Researcher: The target is the bacterial killer suppression protein HigA: MDITFADGKLQKLCEQQSVAQKKLGQVCARKLRSRLADLAAAGSVWELVSGRPHPLKGDRAGEFAVDLEGGKRLVFKPANTPIPENEEGSIDWSKVTEILVVPPTRFTRRRNDDRL

The starting nanobody, numbered sequentially, is: EVQLVESGGGVVQPGGSLRLSCAASGFTSSSYSMYWYRQAAGIERELIAAIGRSGRIFYVDSVKGRFTISRDNSENTMYLQMNSLRAEDTGLYYCARKHRRGYDSSGNWDGNFSWGQGTLVTVSS

Computed backbone of the complex, before any changes:
């Protein structure tokens, strides 16, 4: 698929192994690189296999995720113009061929963290 | 039966070239995303290149501009042309196929690959 990034910090994290290793650790950085290869090589979102590919729901509806390590995710949204839709007006992920990678964390916070 | 057989490894001097082959049997190579991994001694396999069903290509930065992945559909074979080889390119090179998921978003797993046996590349002066 064609891949774009929402900002330069995110692009650097995804493209530079040393940056990913420092931010995410070695195992997660290796998974990130594997997921990016999958995205680049796939013809559409429907072809994704690794990392439990799934659409997000609720306040993140319209976004799609693949898992990395330790609960971290790679999150993206359709970039096709127009965005492909099914009969119900939802995104038809089988026809998404262009993606925008967005920040993987909008920490709502692991829940609660009041325990310190 | 799905089989992947790598060949073309050998000993080469720095700056030299090698061409690796991955012969596929039991499936049509062009119907799957195909991958090259390498494994240096004492570390886990690392992805180096991929080619998708549509022919879209990915390289990791360390090999970009030096390595070229390609596919010959008439021979059901994937290739890796390696130029400007460096000592750090030494390792066991594997080709791999990811299993395609059919039709829903559940049940995906990491490591859902068919692997070849590997071919050894040694870059030394």

Modeller: Every structure and binding outcome here is a computed prediction, with nothing measured in an assay.

Researcher: The first step changes the binder by F58L, G102S and S105D. Phe58, in CDR2, rests against target Arg33, Leu36, Ala37 and Ala40, while the CDR3 pair make no lasting contact. Is complex formation predicted to be favoured or disfavoured?

Modeller: Strongly disfavoured, so the start remains the baseline. No reliable pose emerges. Leucine may cover that target helix less well than a flat ring, but the other changes could share the blame.

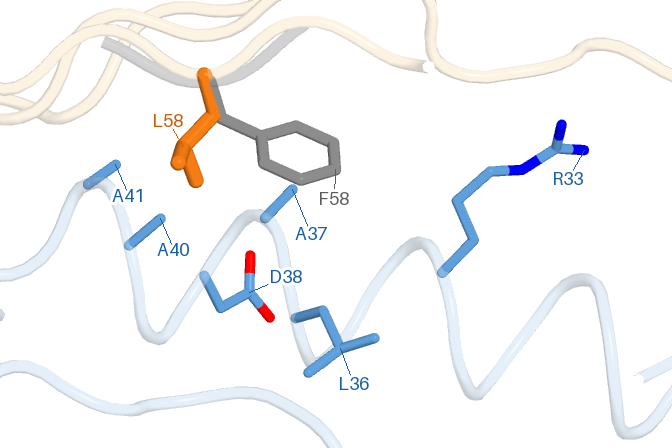
F58L laid onto the baseline pose near target Arg33, Leu36, Ala37 and Ala40, with the old side chain gray, the new one orange and target residues blue. Each close-up shows one of several predicted models, with close polar atoms joined by dashes; some don't hold up in repeat predictions, and the text doesn't count them.

Researcher: Binder Ser33, in CDR1, only grazes target Ala41. Is S33I expected to enhance or reduce affinity?

Modeller: It is expected to enhance it, and S33I joins the baseline. Isoleucine packs against target Ala41 and Ala42, although binder Arg53 stops packing against target Glu47. A larger nonpolar side chain probably covers the alanines' methyl groups better than a small, polar serine.

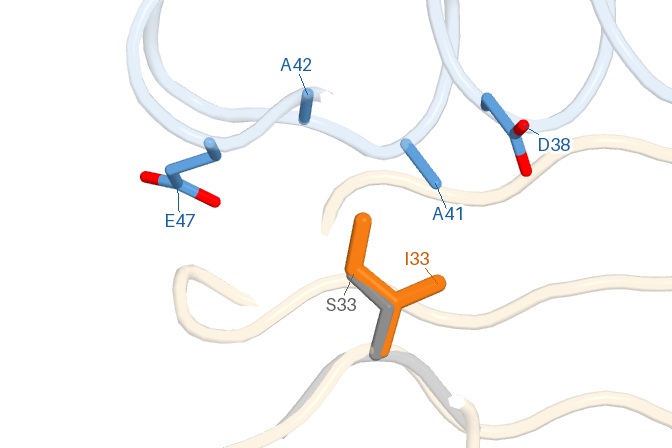
S33I beside target Asp38, Ala41, Ala42 and Glu47.

Researcher: Asp110, in CDR3, forms salt bridges with target Lys31 and Arg35. Does D110Y make a better or a worse binder in the prediction?

Modeller: A worse one, so the baseline keeps aspartate. Tyrosine finds no stable contact, and binder Trp109 comes away from target Arg52. The likely cost is the loss of a negative charge facing a positive stretch of helix.

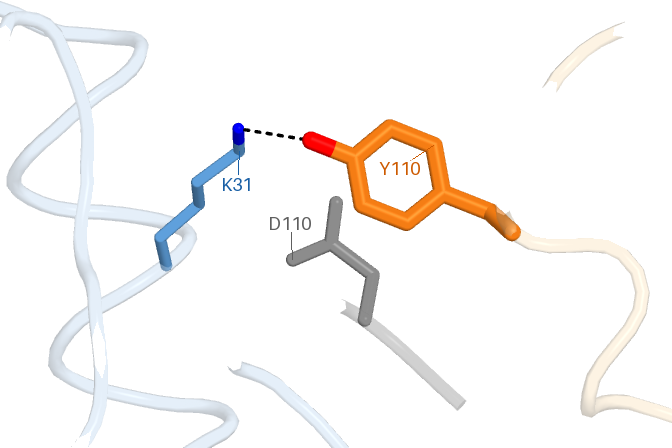
D110Y near target Lys31, with the old binder laid onto the new pose.

Researcher: Gly52, in CDR2, brushes target Ala41, while Ser106 and Gly111, in CDR3, have no regular partner. Do G52P, S106T and G111L together weaken predicted binding?

Modeller: Yes, it is predicted to be far weaker, and the baseline stands. The binder cannot be placed with confidence, so there are no contacts to explain why. Glycine allows backbone shapes that other residues resist, and replacing either one might distort its loop.

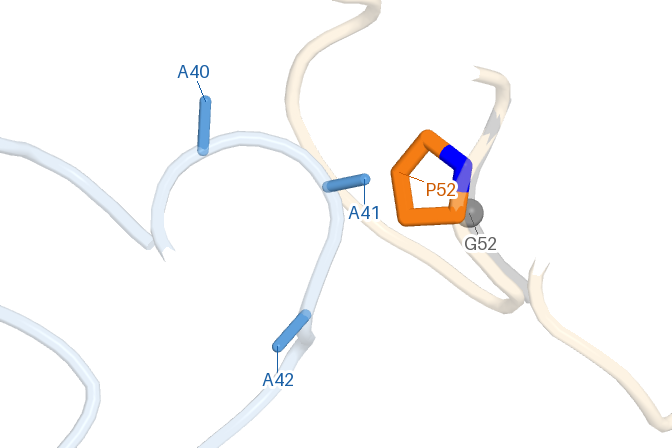
G52P overlaid on the baseline pose beside target Ala40, Ala41 and Ala42.

Researcher: Suppose the changes are G52N and R101V. Binder Gly52 skims target Ala41, and Arg101, in CDR3, just reaches target Trp46 and Val49. What happens to binding?

Modeller: Predicted binding decreases sharply, and neither change is kept. Again there is no dependable pose. Replacing Gly52 is common to this step and the previous one, which casts suspicion on it without clearing R101V.

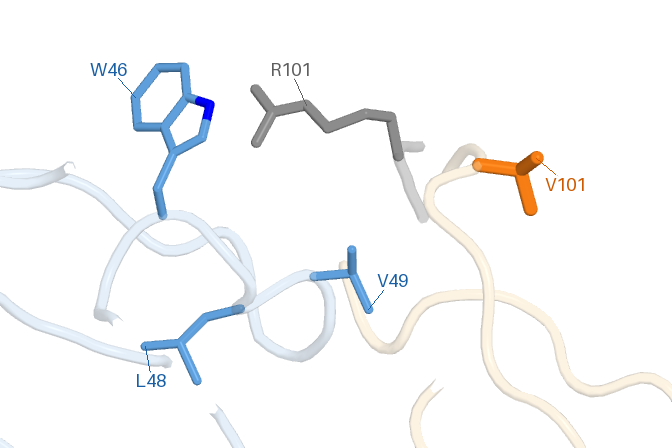
R101V overlaid on the baseline pose near target Trp46, Leu48 and Val49.

Researcher: Binder Ile33 covers target Ala41 and Ala42, and Arg100, in CDR3, lightly touches target Val49. Any binding penalty from I33L with R100H?

Modeller: Yes, a penalty is predicted, so the baseline holds. His100 keeps the light touch, but Leu33 lies against target Asp38 and Ala41, leaving Ala42. Binder Leu47 and Val60 lose their packing on target Ala37 and Arg33 respectively, and binder Arg53 loses its salt bridge to target Glu47. Leucine's different branching may unsettle the fit, though its effect is not isolated.

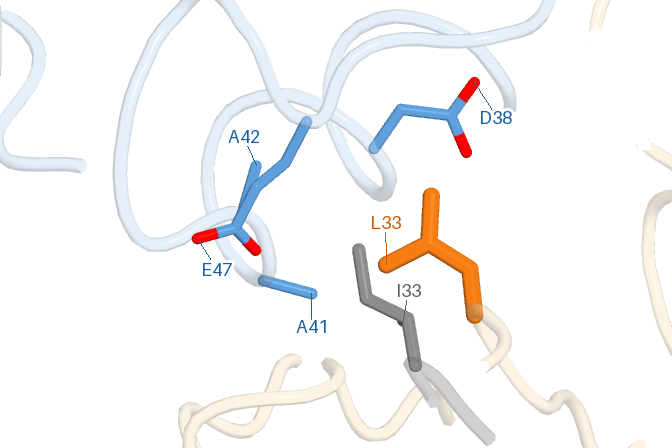
I33L among target Asp38, Ala41, Ala42 and Glu47.

Researcher: Neither Asn108 nor Phe113, both in CDR3, has a consistent contact with the target. Do N108D and F113A favour or disfavour the modelled complex?

Modeller: They favour it, and both enter the baseline. The contacts do not explain this: neither new residue engages the target steadily, binder Trp109 leaves target Arg52, and binder Asp110 loses its bridge to target Lys31. Extra negative charge may suit the basic helix, or a smaller residue at 113 may let the loop settle differently.

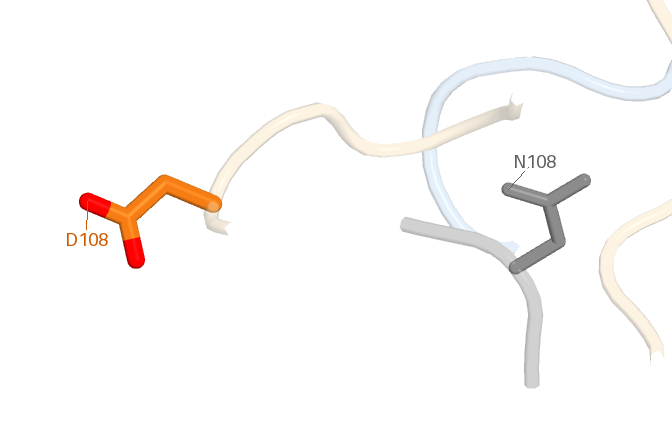
N108D with the old binder laid onto the new pose and no target residue near enough to draw.

Researcher: His99, in CDR3, makes glancing contact with target Val49. Is H99M expected to be affinity-enhancing or affinity-reducing?

Modeller: It is expected to be neither, and the baseline keeps histidine. Methionine touches Val49 just as faintly, which suggests that neither side chain contributes much to the interface.

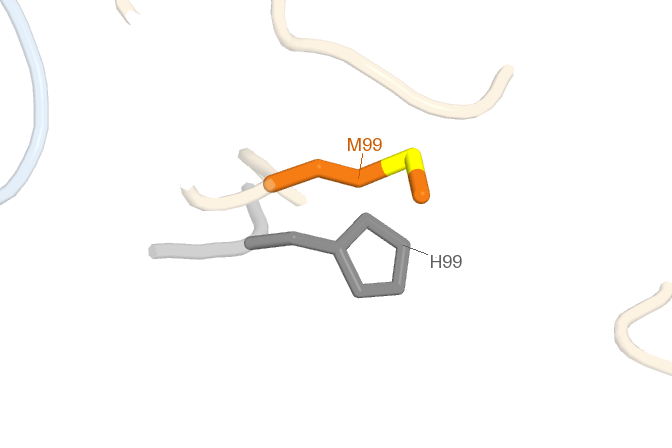
H99M, with no target residue close enough to show.

Researcher: Next come S29F, I57T and F58Y. Ser29 in CDR1 and Ile57 in CDR2 lack steady contacts, while binder Phe58 now lies on target Arg33, Ala37 and Ala40. Is this a better or a worse binder?

Modeller: A better binder, by prediction, and all three changes pass into the baseline. Tyr58 packs along target Arg33, Leu36, Ala37 and Ala40 and hydrogen-bonds to Arg33. Thr57 grazes target Ala40, and Phe29 has no lasting partner. Tyrosine is a plausible contributor because it keeps the ring and adds a hydroxyl, but the credit belongs to the set.

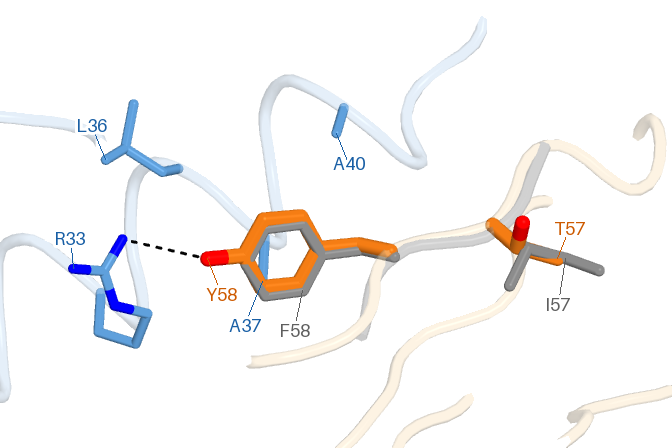
F58Y and I57T with target Arg33, Leu36, Ala37 and Ala40.

Researcher: In this baseline, Arg53 in CDR2 only brushes target Glu47, and Trp109 in CDR3 rests on target Ser50 and Gly51. Do R53N and W109F make it a weaker binder?

Modeller: Yes, it is predicted to be weaker, so both are left out. Asn53 packs against Glu47, but Phe109 holds no stable contact, and framework Leu47 comes off target Arg33 and Ala37. Losing a positive charge near the glutamate, shrinking the ring, or both could be responsible.

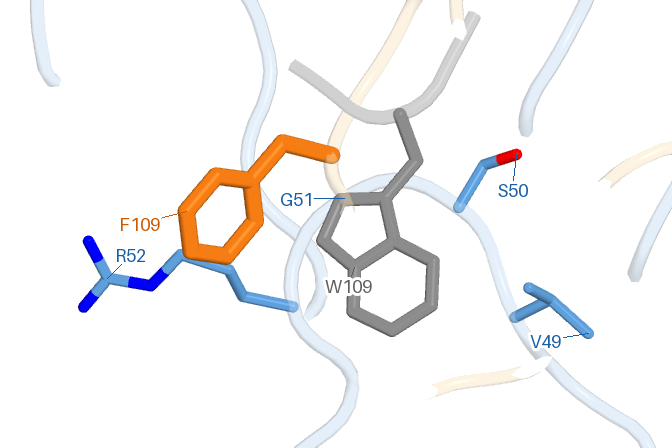
W109F beside target Val49, Ser50, Gly51 and Arg52.

Researcher: Take W109Y alone, replacing that same tryptophan on target Ser50 and Gly51. What happens to binding?

Modeller: Computed binding stays about level, and the baseline retains Trp109. Tyrosine lies against target Ser50, Gly51 and Arg52. A smaller aromatic apparently fits this loop too, but reaching another residue brings no clear gain.

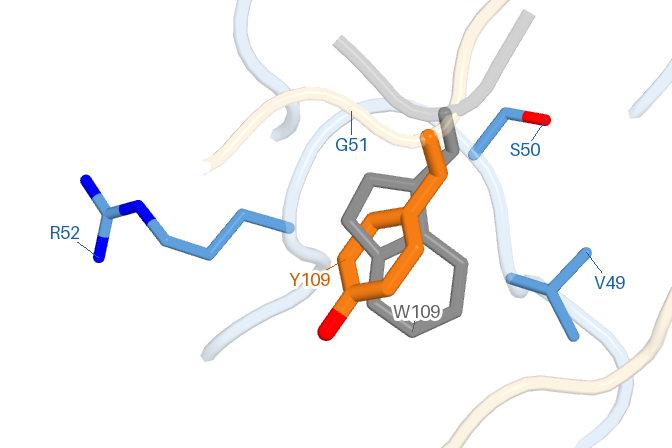
W109Y beside target Val49, Ser50, Gly51 and Arg52.

Researcher: In CDR3, Gly107 has no regular contact, Asp108 now forms a salt bridge with target Lys31, and Asp110 pairs with target Arg35. Any binding penalty from G107A, D108I and D110P?

Modeller: Yes, a predicted penalty, and the baseline is unchanged. Both bridges disappear: Ile108 merely skims target Val27 and Lys31, while Ala107 and Pro110 hold no contact. The pose shifts, and binder Tyr58 loses its hydrogen bond to target Arg33. As with D110Y, lost charge pairing is a likely cause, though a stiffer loop could also matter.

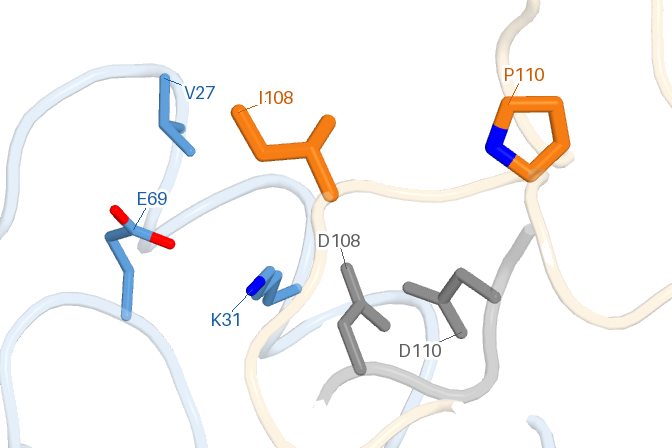
D108I and D110P near target Val27, Lys31 and Glu69, with the old binder laid onto the new pose.

Researcher: Binder Gly52 and Arg53 lightly touch target Ala41 and Glu47 respectively. Is complex formation favoured or disfavoured by G52F with R53I?

Modeller: Heavily disfavoured in the prediction, so the baseline stays. No convincing pose is found. A phenyl ring may not fit where glycine sits beside the target, although R53I also removes a charge.

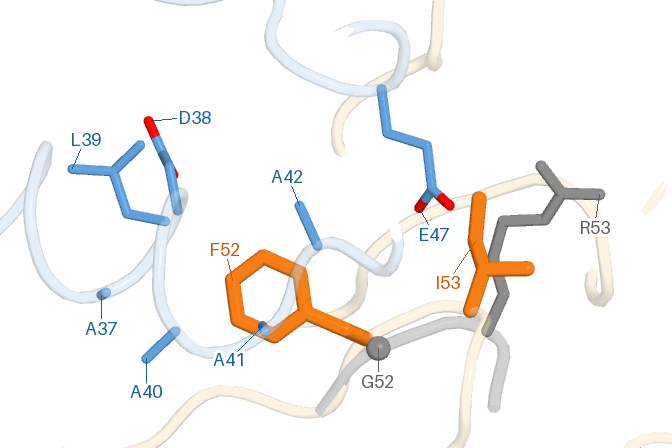
G52F and R53I overlaid on the baseline pose near target Ala37, Asp38, Ala41 and Glu47.

Researcher: G52M and R53H alter those same light contacts, and D110F replaces the binder's partner for target Arg35. Is the combination expected to enhance or reduce affinity?

Modeller: It is expected to reduce it greatly, and none of it is carried forward. The binder's placement is uncertain. Crowding at position 52 may compound the loss of a salt bridge, but the effects cannot be separated.

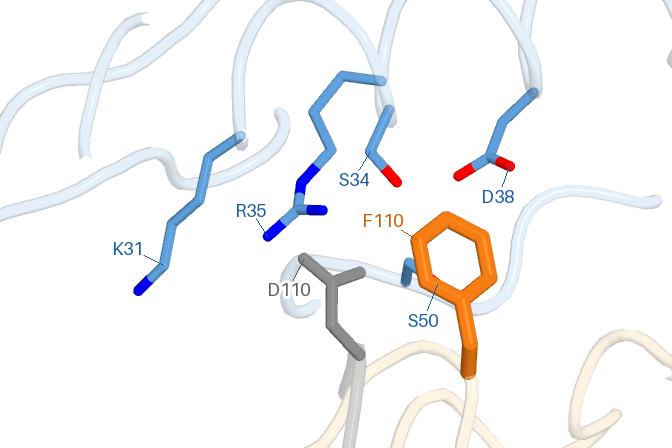
D110F overlaid on the baseline pose near target Lys31, Ser34 and Arg35.

Researcher: Consider G52H, R56N and Y58N, all in CDR2. Gly52 grazes target Ala41. Arg56 lies against target Met1 and Ala41 and forms a salt bridge with Asp2. Tyr58 covers target Arg33, Leu36, Ala37 and Ala40, with its hydrogen bond to Arg33. A better or a worse binder?

Modeller: A far worse one is predicted, and the baseline stands. The binder adopts a different pose. His52 packs against target Asp2, Thr4 and Glu98, hydrogen-bonding to Glu98. Asn56 hydrogen-bonds to target Thr81, Glu98 and the Ala79 backbone, and Asn58 to target Thr4. The changes probably remove what seats CDR2 on the helix, and hydrogen bonds elsewhere do not make up for that.

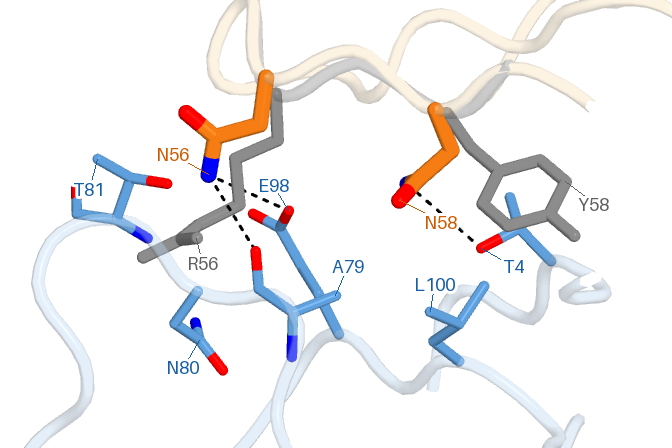
R56N and Y58N near target Thr4, Ala79, Thr81 and Glu98, with the old binder laid onto the new pose.

Researcher: Another step combines G52T, K98L and D110P. Lys98, in CDR3, forms a salt bridge with target Asp38, hydrogen-bonds to Ser34 and Ser50, and leans on Val49, though it sits near the like charge of target Arg35. Binder Asp110 pairs with that arginine, and Gly52 brushes target Ala41. Is this variant a weaker binder?

Modeller: Yes, much weaker by prediction, so the baseline keeps all three residues. There is no trustworthy pose. Leucine cannot supply lysine's salt bridge or hydrogen bonds, which may matter, but the other changed positions also feature in earlier losses.

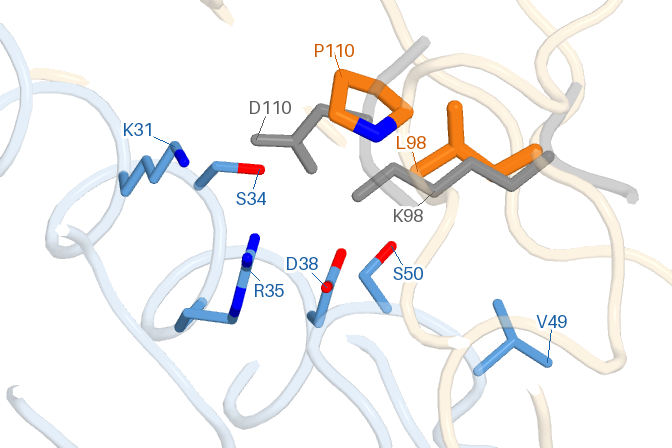
K98L and D110P overlaid on the baseline pose near target Ser34, Arg35, Asp38 and Ser50.

Researcher: Binder Trp109 sits against target Ser50 and Gly51. What happens to binding with W109L?

Modeller: Predicted binding stays roughly put, and so the baseline remains. Leucine makes no persistent contact, so packing here seems dispensable. That also suggests the lost tryptophan contact alone does not explain the result for R53N with W109F.

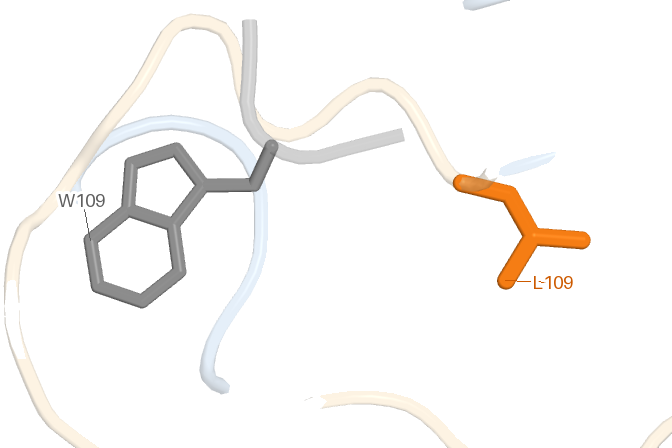
W109L with the old binder laid onto the new pose and no target residue within drawing range.

Researcher: Which variant ranks highest overall?

Modeller: The one carrying S29F, S33I, I57T, F58Y, N108D and F113A. It is predicted to bind far better than the start, with a confidently modelled interface: EVQLVESGGGVVQPGGSLRLSCAASGFTFSSYIMYWYRQAAGIERELIAAIGRSGRTYYVDSVKGRFTISRDNSENTMYLQMNSLRAEDTGLYYCARKHRRGYDSSGDWDGNASWGQGTLVTVSS

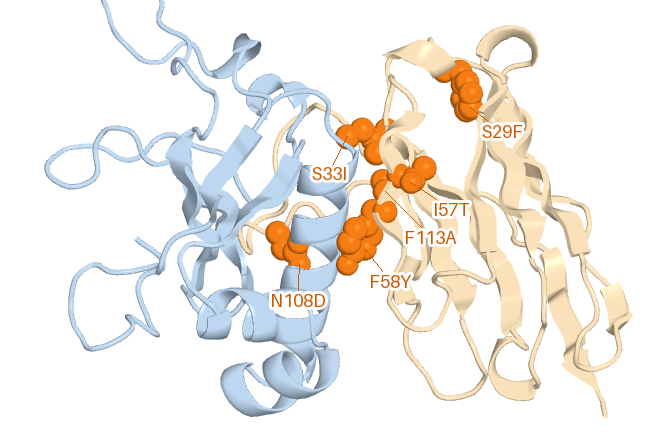
The whole final complex, with the target pale blue, the binder pale orange and side chains that differ from the start as orange spheres.

Researcher: What does this target want from a binder?

Modeller: The predictions favour nonpolar packing along its helix, flanked by matching charges. That means isoleucine at binder position 33, over target Ala41 and Ala42, the only gain traced to a single change. It also means an aromatic ring at 58, with tyrosine able to hydrogen-bond to target Arg33. Framework Leu47 and Val60 extend that packing.

For charge, the favoured design sets binder Asp108 and Asp110 against target Lys31 and Arg35, binder Lys98 against target Asp38, and binder Arg56 against target Asp2. Binder Tyr35 also hydrogen-bonds to target Asp38, and framework Glu44 pairs with target Arg30, though no step varies either. There is more freedom at binder position 99, which accepts methionine, and 109, which accepts tyrosine or leucine.

The predictions argue against trading the salt bridges for uncharged side chains or removing the ring at 58. They also favour keeping binder Gly52: every variant replacing it fares far worse, possibly for lack of room or backbone freedom, although each carries other changes too.